Substitutions in a nanobody against a Methylobacteriaceae response regulatory domain

The target was a response regulatory domain-containing protein from Methylobacteriaceae, possibly a single domain of it. The site lay mainly along a helix bearing glutamates, leucines and a tyrosine, and extended to a second helical segment, an adjoining loop and a strand.

Target sequence: MDTLHTEPHVALIVEDEQYVRELAGALLEETELDVVEVETAEAALAYLKEQGGEVAMMFVDVRLPGEMDGVQLAKAACTLWPTMRIVLTSGDPDAASDDLPDCVTFMPKPWRGLDLLVQAERAIRDPQPPVT

Starting binder, a 122-residue nanobody (VHH): QVQLQESGGGLVQAGGSLRLSCTTSGFTDSIRALSWFRQAPGEEREFVGAIRLRRGSTYYADSVKGRFTISRDNAKNTFYLQMNSLKTEDTAVYYCAALGLDPVIDDYYIYWGQGTQVTVSS

Folding the sequences together gives this model.
């Protein structure tokens, strides 16, 4: 059935490492967001094509298995779902040297759990405005 | 500030069952998730399964799905790993872990137990 949500309510985690996915999932379940977890950029895109309007936030690792990495995913998602906030994480500090779109916040590893929760609160309280 | 104690490890034949226990104490109100990891000699520590306490959701590594089950006691101070249909590949030191807010570092932290050995013989 239909939900009671009138605004995006999903946090989408894109992370192939089970340890990191478990930590992020447990933290985001402390918020009011409904957590969805996938392991590849391709699986994330499949979810977004069906449910992208419900996603308030995507938390994505740069390094992912498959053909698409997290940077490519983040840029595509920012274009196709511009109101979603995207948090991109990497152990490579040079991943932030790219000129990332405004919808993307870079969070270097090791990240703090409280910093992830701040990003979730921003996604809930202050979604990206629609383009035009 | 959170203390974890594993018990129930031992020697078991392949195909057998074993139940591990993890007792938590100390600053337990801050715990948000409880999990099991394992480490075989020469291997990296591997996630086995977890329970996230707010919603009661359970998660398992693919290698143990359908064979291992996490459960909690009503007392909330003990959780279990029921291991069925054990294989020699399950031989490892098993660790319980707790994710909780640590007031000293003012951030979420993973507390680890000391580990309990599980040996599965053919």
């Amino acid at each position: 059935m239909d939900t009671l949500h009138t605004e995006p309510h999903v946090a989408l985690i894109v992370e192939d490492e089970q340890y990191v996915r478990e930590l992020a999932g447990a933290l985001l379940e402390e918020t009011e967001l409904d957590v969805v977890e996938v392991e590849t950029a391709e699986a994330a895109l499949a979810y977004l094509k069906e449910q992208g309007g419900e996603v308030a936030m995507m938390f994505v690792d740069v390094r992912l298995p498959g053909e698409m990495d997290g940077v490519q995913l983040a840029k595509a998602a920012c274009t196709l779902w511009p109101t979603m906030r995207i948090v991109l994480t990497s152990g490579d500090p040079d991943a932030a040297s790219d000129d990332l779109p405004d919808c993307v916040t870079f969070m270097p590893k090791p990240w703090r759990g409280l910093d992830l929760l701040v990003q979730a609160e921003r996604a809930i309280r202050d979604p990206q405005p629609p383009v035009t | 500030q959170v203390q974890l104690q594993e018990s129930g490890g031992g020697l078991v034949q392949a195909g057998g069952s074993l139940r591990l226990s993890c007792t938590t104490s100390g600053f337990t109100d801050s715990i948000r998730a409880l999990s099991w990891f394992r480490q075989a000699p020469g291997e990296e520590r591997e996630f086995v399964g977890a329970i996230r306490l707010r919603r009661g959701s359970t998660y398992y590594a693919d290698s143990v799905k359908g064979r291992f089950t996490i459960s909690r006691d009503n007392a909330k101070n003990t959780f279990y790993l029921q291991m069925n249909s054990l294989k020699t590949e399950d031989t490892a030191v098993y660790y319980c872990a707790a994710l909780g807010l640590d007031p000293v570092i003012d951030d979420y932290y993973i507390y680890w137990g000391q580990g309990t050995q599980v040996t599965v013989s053919s």

Numbering runs sequentially along each chain. Each mutant was made from and compared with the reference, meaning the best design up to that point. All structures and binding effects came from computation, not from measurement.

1. Ala33→Gly in CDR1 and Arg54→Asp in CDR2 were together predicted to weaken binding. Ala33 had grazed target Glu22 and Ala26, while Arg54 had rested on target Glu30 and hydrogen-bonded to its backbone. The mutant could not be placed reliably on the target. Repulsion between the new aspartate and Glu30 was a plausible cause, although neither substitution was tested alone.

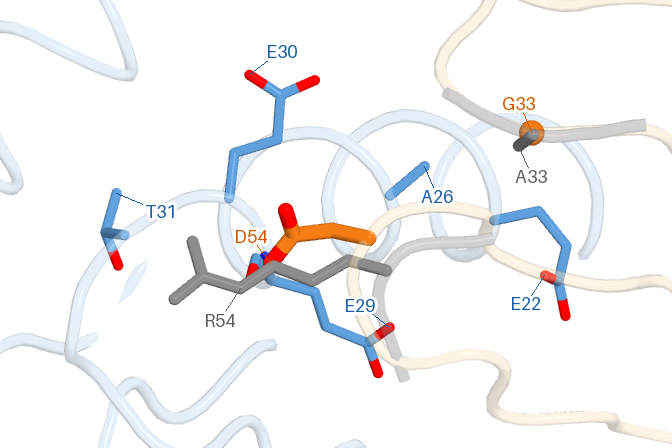
Arg54→Asp and Ala33→Gly near target Glu22, Ala26 and Glu30, with old side chains in gray, new ones in orange and target residues in blue. These views use one predicted model apiece and draw its polar contacts as dashes; some don't hold up in repeat predictions, and the text doesn't count them.

2. Arg52→Gln in CDR2 was far inferior by the score. The arginine had formed salt bridges with target Glu22, Glu29 and Glu37 while lying against Gly25 and Ala26. Glutamine can donate hydrogen bonds but has no charge to offset this acidic cluster, which probably explains why no dependable binding mode emerged.

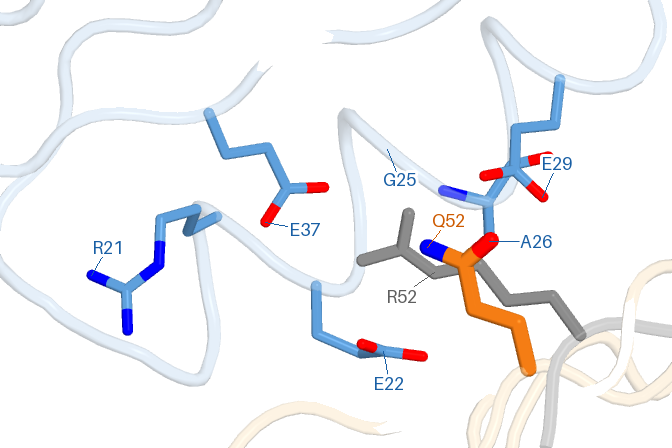
Arg52→Gln with target Glu22, Glu29 and Glu37.

3. A mutant combining Asp29→Ser in CDR1 with Asp106→Gly in CDR3 was inferior by the score. Binder Asp29 had made no consistent contact, and Asp106 had only brushed target Arg112 and Leu114. The mutant's placement was uncertain, and these marginal contacts did not explain the decline.

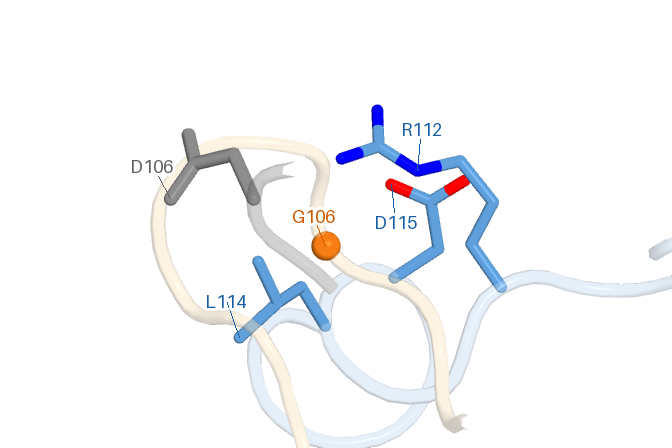
Asp106→Gly overlaid on the reference pose, near target Arg112, Leu114 and Asp115.

4. Arg52→Tyr was predicted to weaken binding greatly. A rigid, neutral ring replaced the flexible cation that had reached target Glu22, Glu29 and Glu37, and no convincing complex resulted. As with glutamine, loss of the salt bridges was the likely cause.

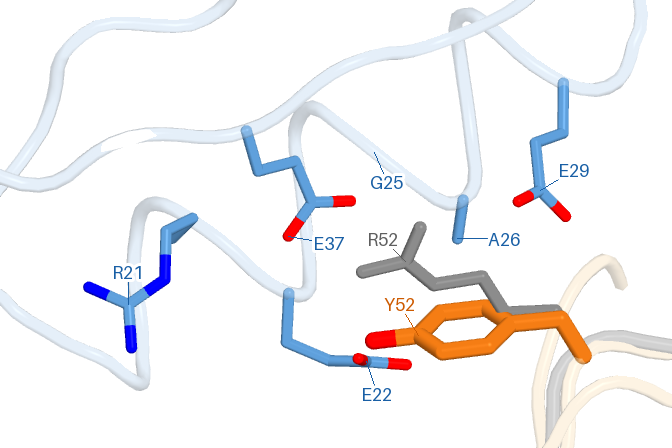
Arg52→Tyr overlaid on the reference pose, among target Glu22, Glu29 and Glu37.

5. With Tyr109→Ala and Ile110→Val in CDR3, the binder was superior by the score. Position 109 had no lasting target contact before or after, and Val110 sat against target Tyr19 as isoleucine had. Both side chains became smaller, but the contacts offered no clear reason for the gain. This mutant replaced the starting design as the reference.

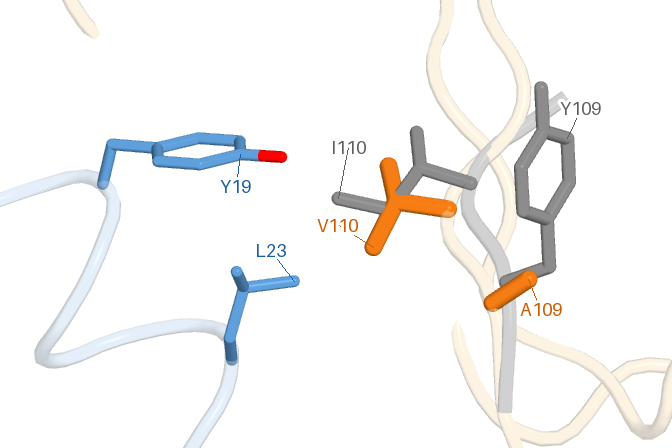
Ile110→Val and Tyr109→Ala with target Tyr19 and Leu23.

6. The CDR3 pair Tyr108→Trp and Val110→Glu proved far inferior by the score. Tyr108 had covered a nonpolar patch of target Leu27, Gly113, Leu114 and Leu117, and Val110 had leaned on target Tyr19. The mutant had no well-defined pose. Tryptophan may have been too bulky for the patch, glutamate too polar for its position, or both.

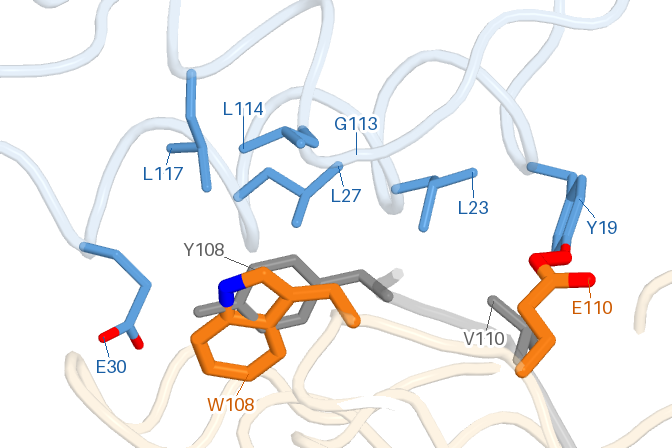
Tyr108→Trp and Val110→Glu with target Tyr19, Leu27, Leu114 and Leu117.

7. For Ala50→Arg in CDR2, the prediction was much weaker binding. In the reference, Ala50 had made only glancing contact with target Glu22. Although arginine could in principle pair with that glutamate, no reliable complex was found. The long side chain may have lacked room, or crowded the like-charged binder Arg52.

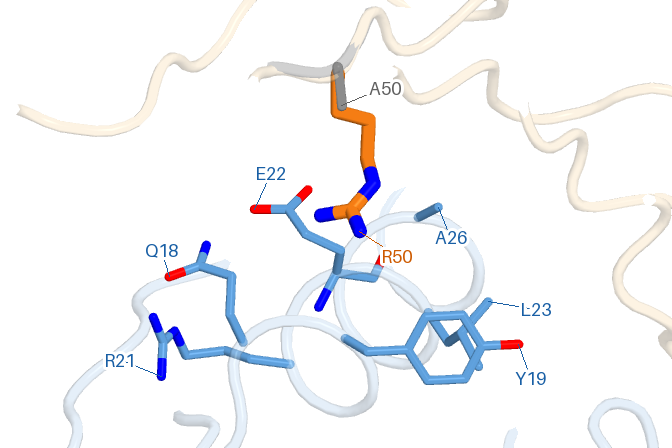
Ala50→Arg overlaid on the reference pose, near target Tyr19, Arg21 and Glu22.

8. Ala33→Leu in CDR1 was predicted to strengthen binding greatly. Alanine had scarcely reached target Ala26, whereas leucine packed against Glu22, Leu23 and Ala26, apparently filling spare room along the helix. Nearby, binder Ser35 gained contact with target Tyr19, and binder Phe47 exchanged Glu22 for Tyr19. Binder Arg52 shifted its packing from Glu29 to Glu22, and Arg55 lost a hydrogen bond to the backbone of target Thr31. The mutant became the reference.

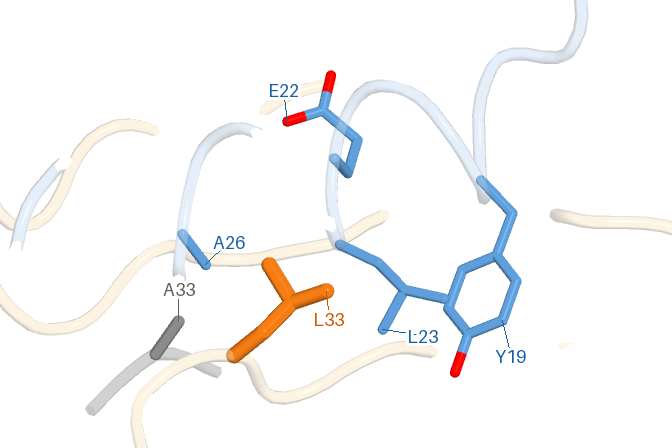
Ala33→Leu with target Tyr19, Glu22, Leu23 and Ala26.

9. By the score, Arg52→Ser was far inferior. Short, neutral serine could presumably replace neither the salt bridges to target Glu22, Glu29 and Glu37 nor the packing along Gly25 and Ala26. Even with Leu33 present, the binder had no trustworthy pose.

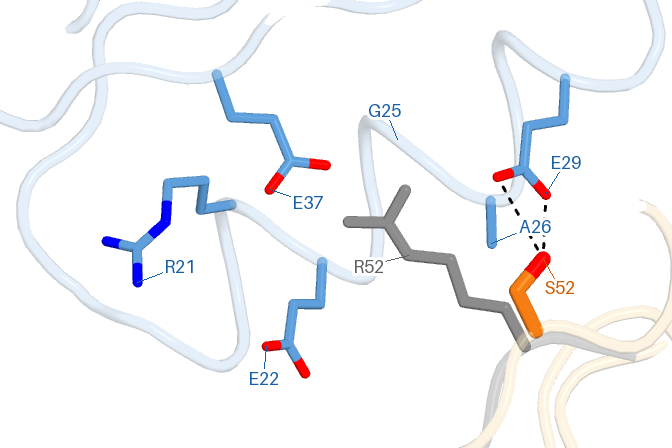
Arg52→Ser with target Glu22, Gly25, Ala26, Glu29 and Glu37.

10. Arg55→Gly in CDR2 was predicted to weaken binding. Arg55 had only skimmed target Glu29, and glycine made no consistent contact. Binder Arg52 also lost its packing against target Glu22 and Ala26, suggesting an indirect cost, perhaps from a more flexible loop. Removing a positive charge near an acidic surface may have contributed.

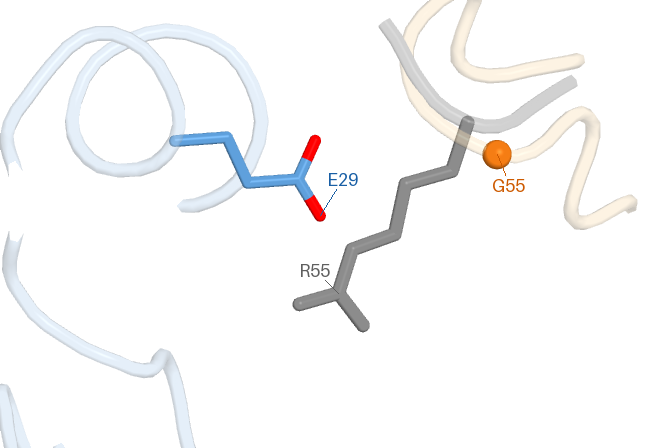
Arg55→Gly beside target Glu29.

11. Asp106→Ile with Tyr108→Val gave a mutant far inferior by the score. Position 106 stayed in faint contact with target Leu114. Val108 still met target Leu27, Gly113 and Leu114 but no longer reached Leu117, and binder Asp107 lost both its packing on Leu114 and its hydrogen bond to that residue's backbone. A new contact between binder Leu101 and target Glu30 evidently did not compensate. Valine was probably too short for the patch, though its effect was not isolated.

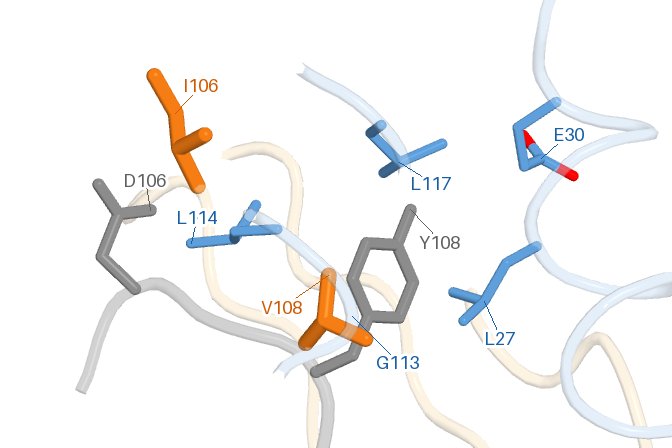
Tyr108→Val and Asp106→Ile with target Leu27, Gly113, Leu114 and Leu117.

12. Binding was predicted to weaken sharply with Leu33→His. Leucine had fitted against target Glu22, Leu23 and Ala26, whereas the histidine mutant could not be positioned with confidence. A flat, polar ring seemed a poor substitute for a branched hydrocarbon, so size alone was unlikely to account for leucine's advantage.

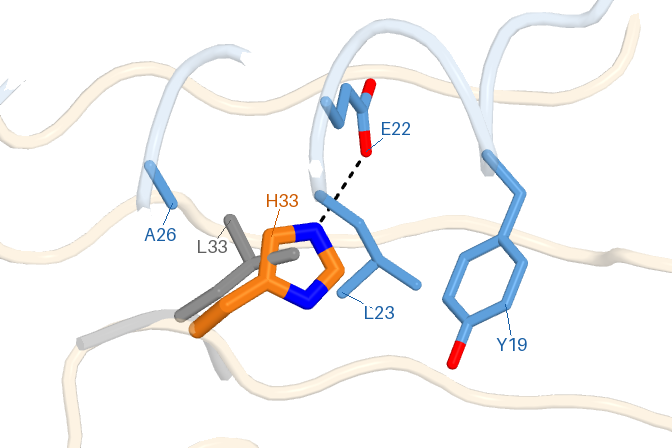
Leu33→His with target Tyr19, Glu22, Leu23 and Ala26.

13. The double substitution Arg52→Tyr and Tyr108→Met was far inferior by the score. It altered both the partner of target Glu22, Glu29 and Glu37 and the ring covering target Leu27, Leu114 and Leu117, and left no clear binding mode. Arg52→Tyr alone had been very costly in mutant 4, so little could be inferred about methionine.

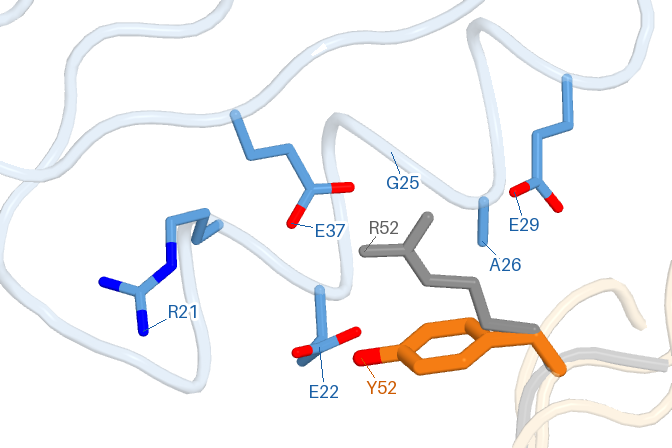
Arg52→Tyr overlaid on the reference pose, with target Glu22, Ala26, Glu29 and Glu37.

14. Arg32→Gln in CDR1 and Leu99→Gly in CDR3 were jointly predicted to weaken binding by a large margin. Arg32 had formed a salt bridge with target Glu30, and Leu99 had lain against target Leu23 and Leu27. The mutant's pose was unresolved. Losing the charge pair, leaving a gap beside the leucines or loosening CDR3 could each have played a part.

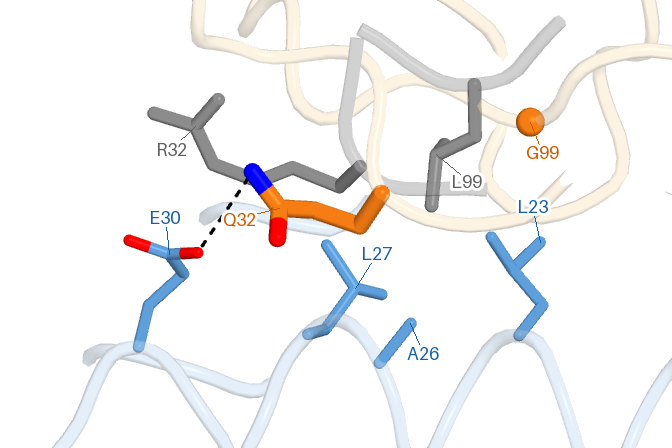
Arg32→Gln and Leu99→Gly with target Leu23, Leu27 and Glu30.

15. Leu99→Asp and Asp106→Gly, both in CDR3, made the binder superior by the score. Asp99 kept leucine's contact with target Leu23, gave up Leu27, and both packed against and hydrogen-bonded to Tyr19. Gly106 just brushed target Arg112 and Leu114. Binder Leu33 gained contact with Tyr19 as Ser35 lost it, and Arg52 stopped packing on Glu22 while keeping the salt bridge. A carboxylate suits a tyrosine hydroxyl, so the new hydrogen bond was a plausible source of the gain, but neither substitution was tested alone. Both were kept.

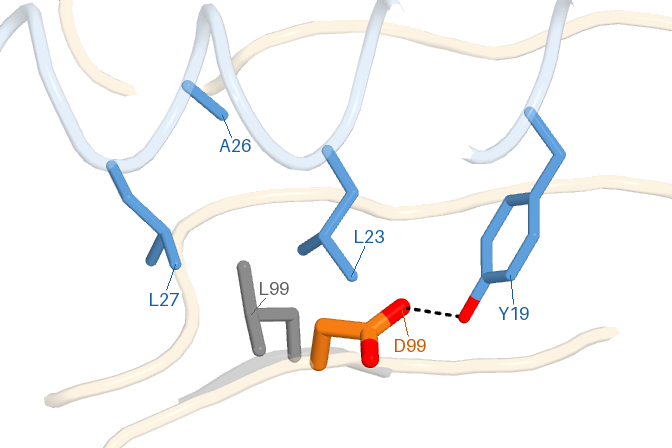
Leu99→Asp with target Tyr19, Leu23, Ala26 and Leu27.

Mutant 15 was the best design overall, carrying Ala33→Leu, Leu99→Asp, Asp106→Gly, Tyr109→Ala and Ile110→Val. It was far superior to the starting nanobody by the score, and its interface was predicted with confidence.

Final sequence: QVQLQESGGGLVQAGGSLRLSCTTSGFTDSIRLLSWFRQAPGEEREFVGAIRLRRGSTYYADSVKGRFTISRDNAKNTFYLQMNSLKTEDTAVYYCAADGLDPVIGDYAVYWGQGTQVTVSS

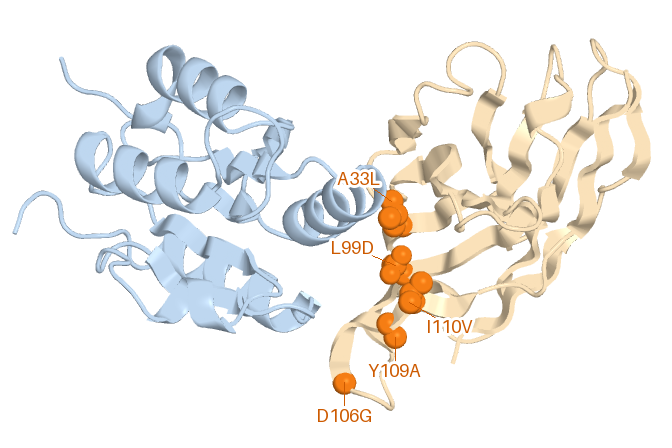
The whole final complex, with the target in pale blue, the binder in pale orange and side chains that differ from the start as orange spheres.

Against this target, the predictions favored positive charge facing the glutamates and well-fitted packing beside them. The clearest preferences were arginine at binder position 52, bridging target Glu22, Glu29 and Glu37, and leucine at 33, against Tyr19, Glu22, Leu23 and Ala26. Binder Arg55, near target Glu29, was also worth keeping. Paired substitutions gave less direct support for arginines at 32 and 54 opposite target Glu30, tyrosine at 108 across the leucine patch, and aspartate at 99 as a hydrogen-bond partner for Tyr19. Binder Asp107, paired with target Arg112, and framework Phe37 and Phe47, against Tyr19, also formed part of the interface but were never varied.

The predictions disfavored neutral residues at binder position 52, histidine at 33, arginine at 50 and glycine at 55. Mutants that replaced Tyr108, introduced an acid at 54 or 110, or put glycine at 33 or 99 also fared poorly, though always alongside a second substitution.